A binder at this site has to cover exposed aromatic and aliphatic side chains while accommodating the charges around them, with acidic groups on one flank and lysines on the other. The target is a plasmid stabilization system protein from the Microgenomates group, and the binder is an antibody Fv. All complexes described here are models, and the binding outcomes are predictions drawn from them rather than measurements.

Target sequence: MSEIDEPIYHVFFTKTSHKQYQKLDKLTQKKVDKAILRLQESPNQPNTERLVGHPEAGYRYRIGNYRMLFDIYPDNEIYILHIWPRGKDYKK

Starting Fv: VH: QVQLVESGGGVVQPGRSLRLSCAASGFTFRKYVMHWVRQAPGKGLEWVAVIMSYDKFKYYADSVKGRFTISRDNSKNTLYLQMNSLRAEDTAVYYCARNYLRSSIFYHAFDIWGQGTMVTVSS VL: DIQMTQSPSTLSASVGDRVTITCRASQSIDNYLAWYQQKPGKAPKLLIYKASNLQSGVPLRFSGSGSGTEFTLTISSLQPDDFATYYCQQSDFDSTFGQGTKVEIK

Numbering runs sequentially along each chain, not by an antibody scheme, and binder residues are labelled heavy or light. Each candidate is made from, and compared with, the parent sequence, meaning the best design up to that point.

## Candidate 1: light F93Q/D94W

In CDR-L3, light Phe93 rests against target Thr14, Lys15 and His18, while light Asp94 forms a salt bridge with that lysine. With both swapped, predicted affinity falls, and the parent sequence stays. The model cannot place this candidate reliably, so its contacts are unknown. Losing the ring, losing the charge or adding a bulky tryptophan could each be responsible.

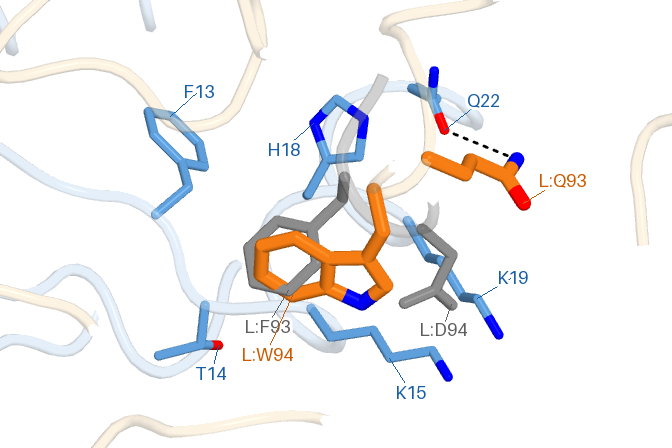
Light F93Q/D94W near target Thr14, Lys15 and His18, with old side chains gray, new ones orange and target residues blue. Each close-up shows one of several predicted models, with close polar atoms joined by dashes; the discussion ignores those that don't recur across predictions.

## Candidate 2: heavy F57G

Heavy Phe57, in CDR-H2, lies across target Thr14, Tyr73, Tyr79 and Leu81. The swap to glycine brings a predicted loss and is dropped. No dependable bound arrangement emerges, but removing the side chain probably leaves this largely hydrophobic patch uncovered.

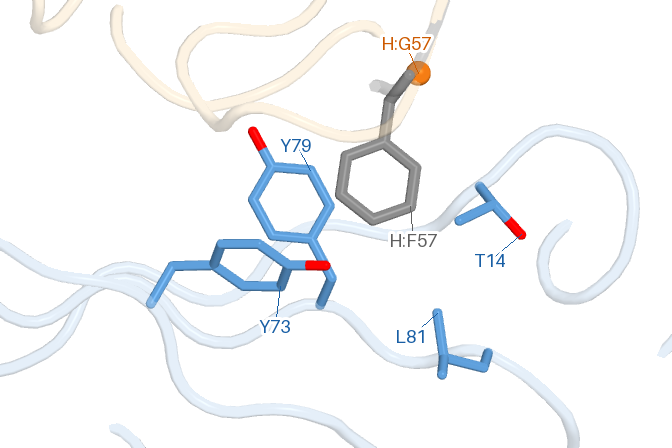
Heavy F57G, laid onto the parent's pose, with target Thr14, Tyr73, Tyr79 and Leu81.

## Candidate 3: heavy F57M, light D94Y

Methionine replaces heavy Phe57 on the same patch, and tyrosine replaces light Asp94, the partner of target Lys15. Computed binding goes down, and neither swap is kept. The pose is uncertain. A flexible methionine may be a poor substitute for a flat ring against the target's tyrosines, although the light-chain swap could also contribute.

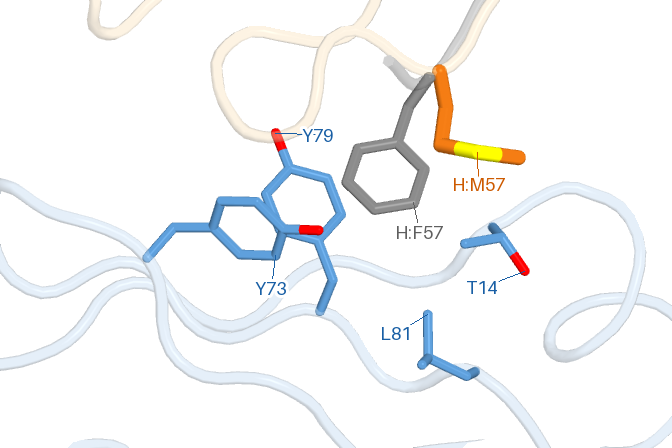
Heavy F57M, superimposed on the parent's pose, beside target Thr14, Tyr73, Tyr79 and Leu81.

## Candidate 4: heavy K31R/Y59A

Heavy Lys31 in CDR-H1 only grazes target Glu77, whereas heavy Tyr59 in CDR-H2 lies against target Lys15. The pair gives a predicted loss and is set aside. There is no trustworthy complex to inspect. Since arginine preserves the positive charge, removal of the tyrosine ring is the likelier cause.

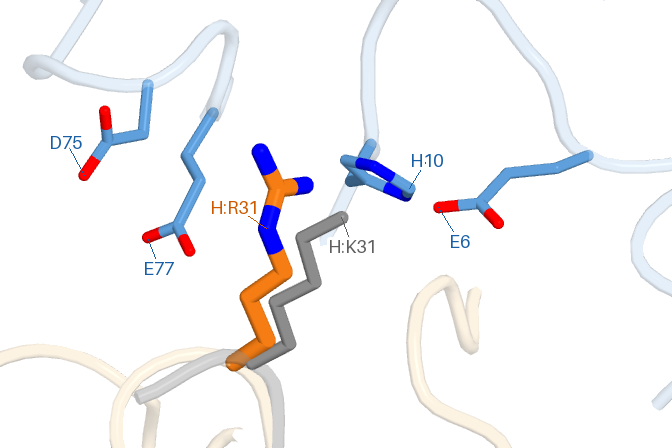
Heavy K31R with target Glu6, His10, Asp75 and Glu77.

## Candidate 5: heavy Y59E/S103A

Heavy Tyr59, next to target Lys15, becomes glutamate, and heavy Ser103 in CDR-H3, which brushes target His10 and Val11, becomes alanine. Predicted affinity falls, leaving the parent sequence in place. The binding geometry is unresolved. Together with candidate 4, this suggests that the lysine is better served by a ring along its carbon chain than by another acid, though neither candidate tests heavy position 59 alone.

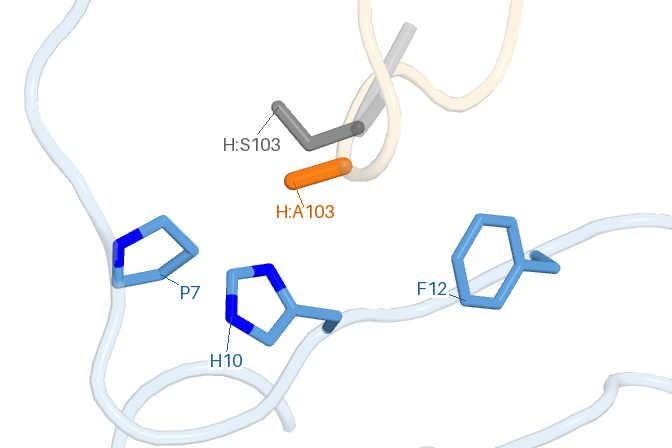
Heavy S103A near target Pro7, His10 and Phe12.

## Candidate 6: heavy S53T

Heavy Ser53 in CDR-H2 hydrogen-bonds to target Glu77 and, through its backbone, to target Tyr79. Predicted affinity rises sharply with threonine, and this becomes the parent sequence. Heavy Thr53 retains those bonds, adds a side-chain hydrogen bond to target Tyr79 and nestles against target Phe12. The extra methyl group probably fills a small gap while holding the hydroxyl in a useful orientation.

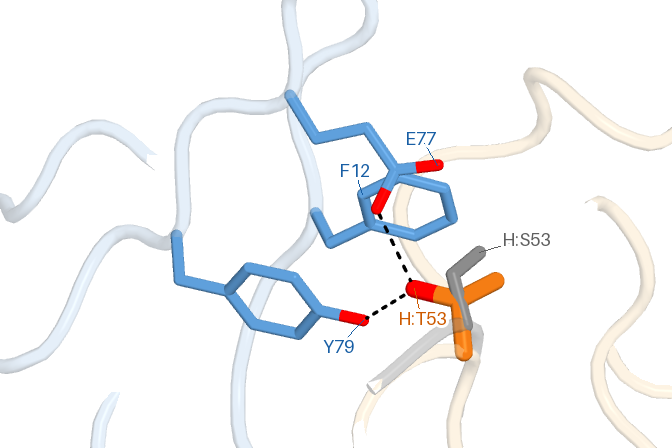
Heavy S53T among target Phe12, Glu77 and Tyr79.

## Candidate 7: heavy M52E

Heavy Met52, also in CDR-H2, leans on target Tyr79. Glutamate here causes a large predicted loss and is not kept. The model finds no convincing placement. A plausible reason is the cost of burying a carboxylate against the target's aromatic rings, where methionine offers a nonpolar surface.

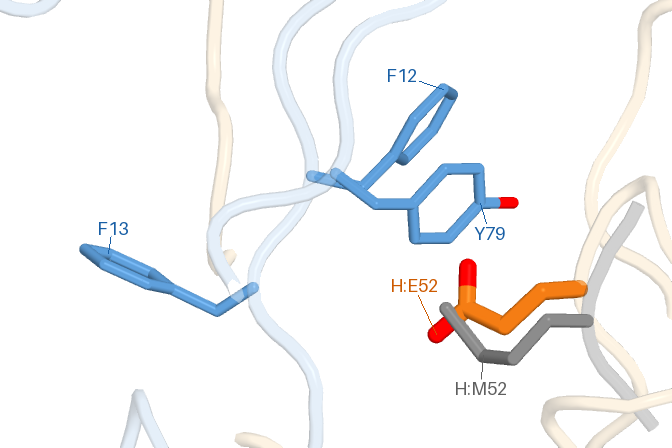
Heavy M52E with target Phe12, Phe13 and Tyr79.

## Candidate 8: heavy S104Q, light D94E

Heavy Ser104 in CDR-H3 has only glancing contact with target Val11, and light Asp94 pairs with target Lys15. Computed binding is about the same, so the parent sequence stands. Heavy Gln104 finds no lasting partner, and light Glu94 hardly reaches the lysine, suggesting that this salt bridge is dispensable. Elsewhere, heavy Tyr54 trades its contacts with target Pro74 for a backbone hydrogen bond to target Tyr79, and heavy Lys56 loses its bond to target Tyr73.

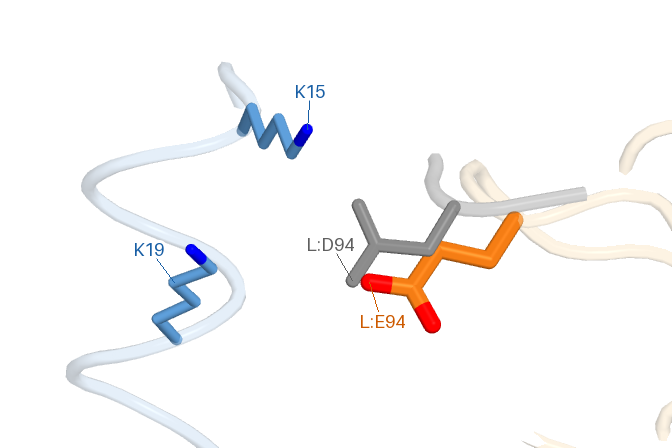
Light D94E beside target Lys15 and Lys19.

## Candidate 9: heavy R30S/L101G

Heavy Arg30 in CDR-H1 forms a salt bridge with target Asp75, while heavy Leu101 in CDR-H3 has no consistent target contact. Predicted affinity holds roughly level, and the swaps are not adopted. Neither new residue engages the target, and heavy Tyr54 shifts its contacts as in candidate 8. The lost salt bridge may be worth little because water competes for both charges.

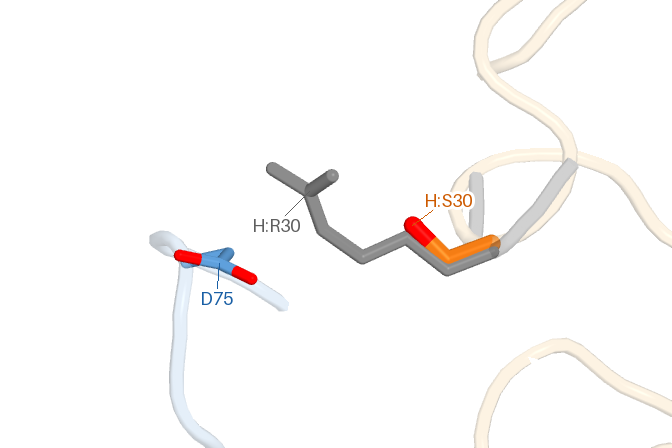
Heavy R30S and target Asp75.

## Candidate 10: heavy F57I/R102Q

Heavy Phe57 covers target Thr14, Tyr73, Tyr79 and Leu81. Heavy Arg102 in CDR-H3 pairs with target Glu6 and both lies against and hydrogen-bonds to target His10. Computed binding goes down steeply when both are swapped, and the candidate is discarded. With no reliable structure, the blame cannot be divided, but every candidate so far that lacks the heavy Phe57 ring has lost ground.

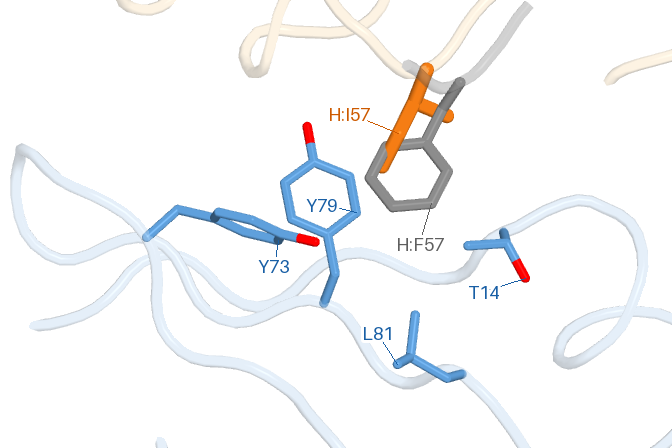
Heavy F57I against target Thr14, Tyr73, Tyr79 and Leu81.

## Candidate 11: heavy K31Y, light Q55Y

In the current parent sequence, neither heavy Lys31 nor light Gln55, in CDR-L2, holds a steady contact with the target. The two tyrosines yield a predicted gain, and both are carried forward. Heavy Tyr31 settles against target Asp75, whose backbone also gains a hydrogen bond from heavy Arg102. Light Tyr55 finds no regular partner. The contacts point to the heavy-chain swap, perhaps through better coverage of this target loop, but its effect is not isolated.

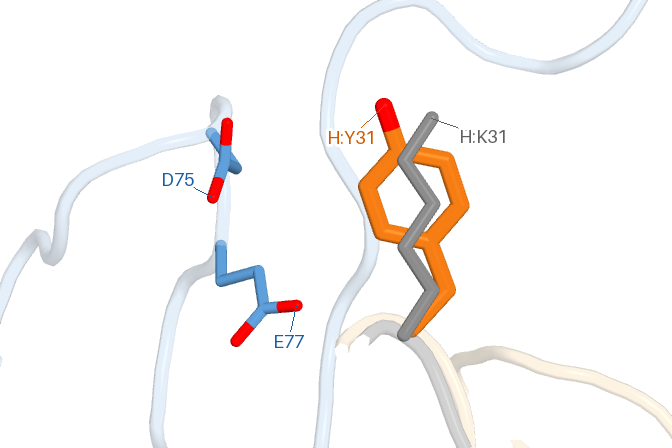
Heavy K31Y next to target Asp75 and Glu77.

## Candidate 12: heavy S104V

Heavy Ser104 skims target Val11 and Phe12. Valine leaves computed binding essentially unchanged and is not retained. It makes only faint contact with target Val11 and Phe13, and heavy Arg102 loses its bond to the target Asp75 backbone. This side chain seems too loosely engaged to profit from added hydrophobicity.

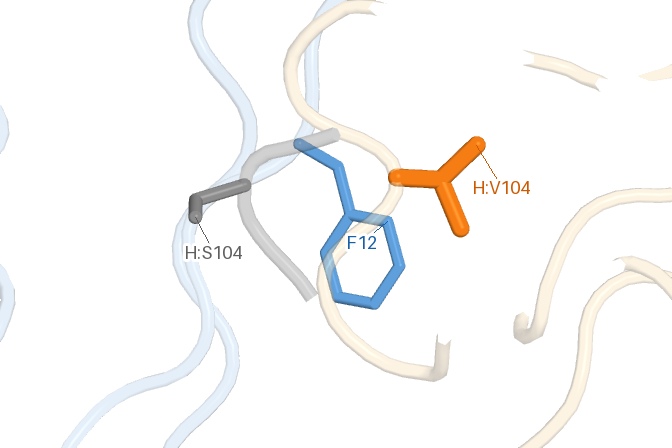
Heavy S104V near target Phe12, with the old binder laid onto the new pose.

## Candidate 13: heavy M52I/Y54F

In CDR-H2, heavy Met52 touches target Tyr79, and heavy Tyr54 sits against target Tyr73 and Tyr79. Predicted affinity falls a long way, so the parent sequence remains. Heavy Ile52 reaches target Phe12 and Tyr79, but heavy Phe54 keeps only target Tyr73. Heavy Phe57 loses target Leu81, and heavy Tyr31 and Arg102 both lose target Asp75. Isoleucine's branching or the missing hydroxyl may disturb the fit of several loops, even though both swaps look conservative.

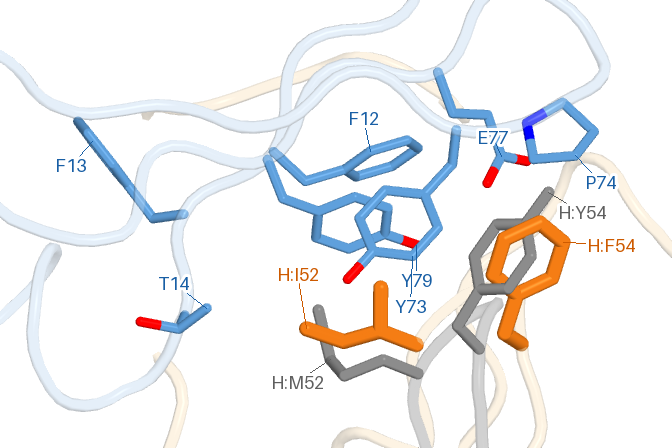
Heavy M52I/Y54F with target Phe12, Tyr73, Pro74, Glu77 and Tyr79.

## Candidate 14: heavy Y54E/D55E

Glutamates replace heavy Tyr54, which contacts target Tyr73 and Tyr79, and heavy Asp55, which has no stable target partner. Computed binding goes up, making this the new parent sequence. Heavy Glu54 still lies against both tyrosines and makes a backbone hydrogen bond to target Tyr79, while heavy Glu55 stays unengaged. A ring is apparently unnecessary here. The contacts do not fully explain the gain, however: heavy Glu54 sits near the like charge of target Glu77, and heavy Thr53 loses its packing against that residue.

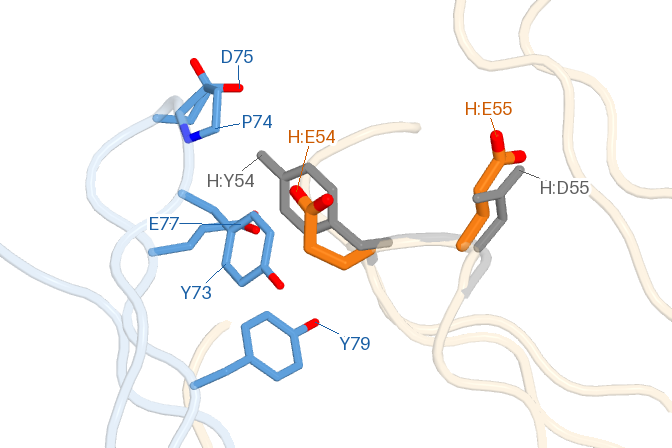
Heavy Y54E/D55E beside target Tyr73, Pro74, Asp75, Glu77 and Tyr79.

## Candidate 15: heavy S103G, light F93I

Heavy Ser103 now hydrogen-bonds to target His10, and light Phe93 spans target Phe13, Thr14, Lys15 and His18. The result is a large predicted loss, and both swaps are rejected. Heavy Gly103 merely brushes target His10 and Val11, and light Ile93 holds only target Phe13 and His18. New hydrogen bonds from light Asp92 to target His18 and Gln22, and packing of light Asp94 against target Lys15, do not compensate. Reduced coverage, the lost hydroxyl or a looser CDR-H3 could each matter.

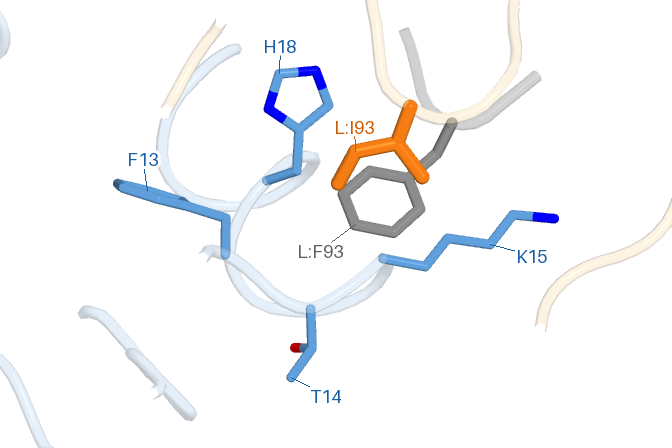
Light F93I with target Phe13, Thr14, Lys15 and His18.

## Candidate 16: light D30N/N31D

These swaps move a negative charge one step along CDR-L1, from light Asp30, which pairs with target Lys26, to the place of light Asn31, which has no persistent contact. Predicted affinity scarcely moves, and the parent sequence is kept. Neither new residue holds on to the target, so this salt bridge also appears to contribute little.

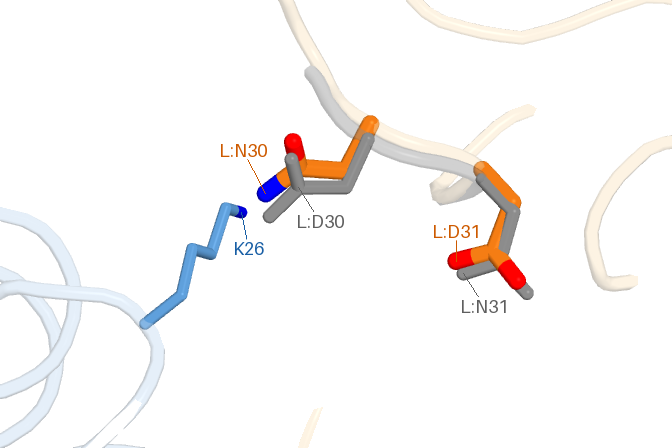
Light D30N/N31D near target Lys26.

## Candidate 17: heavy S104V, light N31D

Heavy Ser104 grazes target Val11 and Phe12, and light Asn31 has no steady partner. There is no clear predicted gain or loss, and neither swap is taken up. Heavy Val104 just reaches target Val11 and Ile36, light Asp31 remains unengaged, and heavy Val33 loses contact with target Phe12. Both swapped positions again look peripheral.

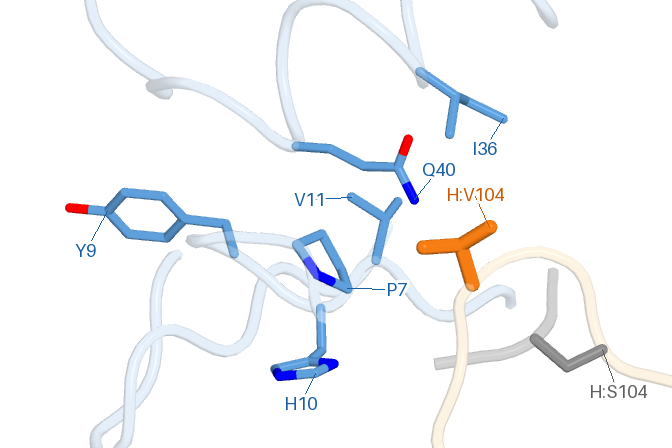
Heavy S104V with target His10, Val11, Ile36 and Gln40.

## The resulting design

Candidate 14 is the best overall, carrying heavy K31Y/S53T/Y54E/D55E and light Q55Y. Its predicted affinity is far above that of the starting Fv, and its interface is modelled with confidence.

Final Fv: VH: QVQLVESGGGVVQPGRSLRLSCAASGFTFRYYVMHWVRQAPGKGLEWVAVIMTEEKFKYYADSVKGRFTISRDNSKNTLYLQMNSLRAEDTAVYYCARNYLRSSIFYHAFDIWGQGTMVTVSS VL: DIQMTQSPSTLSASVGDRVTITCRASQSIDNYLAWYQQKPGKAPKLLIYKASNLYSGVPLRFSGSGSGTEFTLTISSLQPDDFATYYCQQSDFDSTFGQGTKVEIK

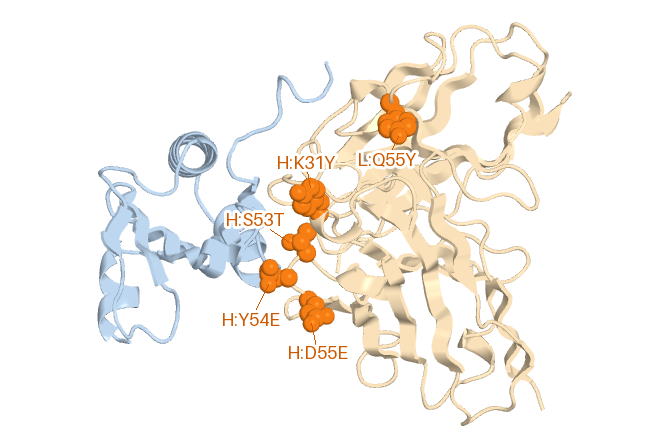
The whole final complex, with the target pale blue, the binder pale orange and side chains that differ from the start as orange spheres.

## What this target wants from a binder

The predictions favor a close CDR-H2 fit over target Phe12, Tyr73, Tyr79 and Leu81. The clearest preference is threonine at heavy 53, which combines hydrogen bonding with a small nonpolar contact. Single swaps also support methionine over glutamate at heavy 52 and phenylalanine over glycine at heavy 57. Glutamates at heavy 54 and 55 are favored as a pair, as are tyrosines at heavy 31 and light 55.

Paired swaps suggest keeping the rings of heavy Tyr59 and light Phe93 near target Lys15, and the hydrogen-bonding heavy Arg102 and Ser103 at target His10. Heavy Ile105 and Phe106 give hydrophobic cover to target Phe13, His18, Tyr21 and Ile36 in the model, but no candidate varies them.

The salt bridges from heavy Arg30, light Asp30 and light Asp94 each appear expendable, and neither glutamine nor valine at heavy 104 offers a predicted gain. The predictions argue against putting an acid at heavy 52, combining isoleucine there with phenylalanine at heavy 54, or giving up the aromatic rings at heavy 57, heavy 59 and light 93.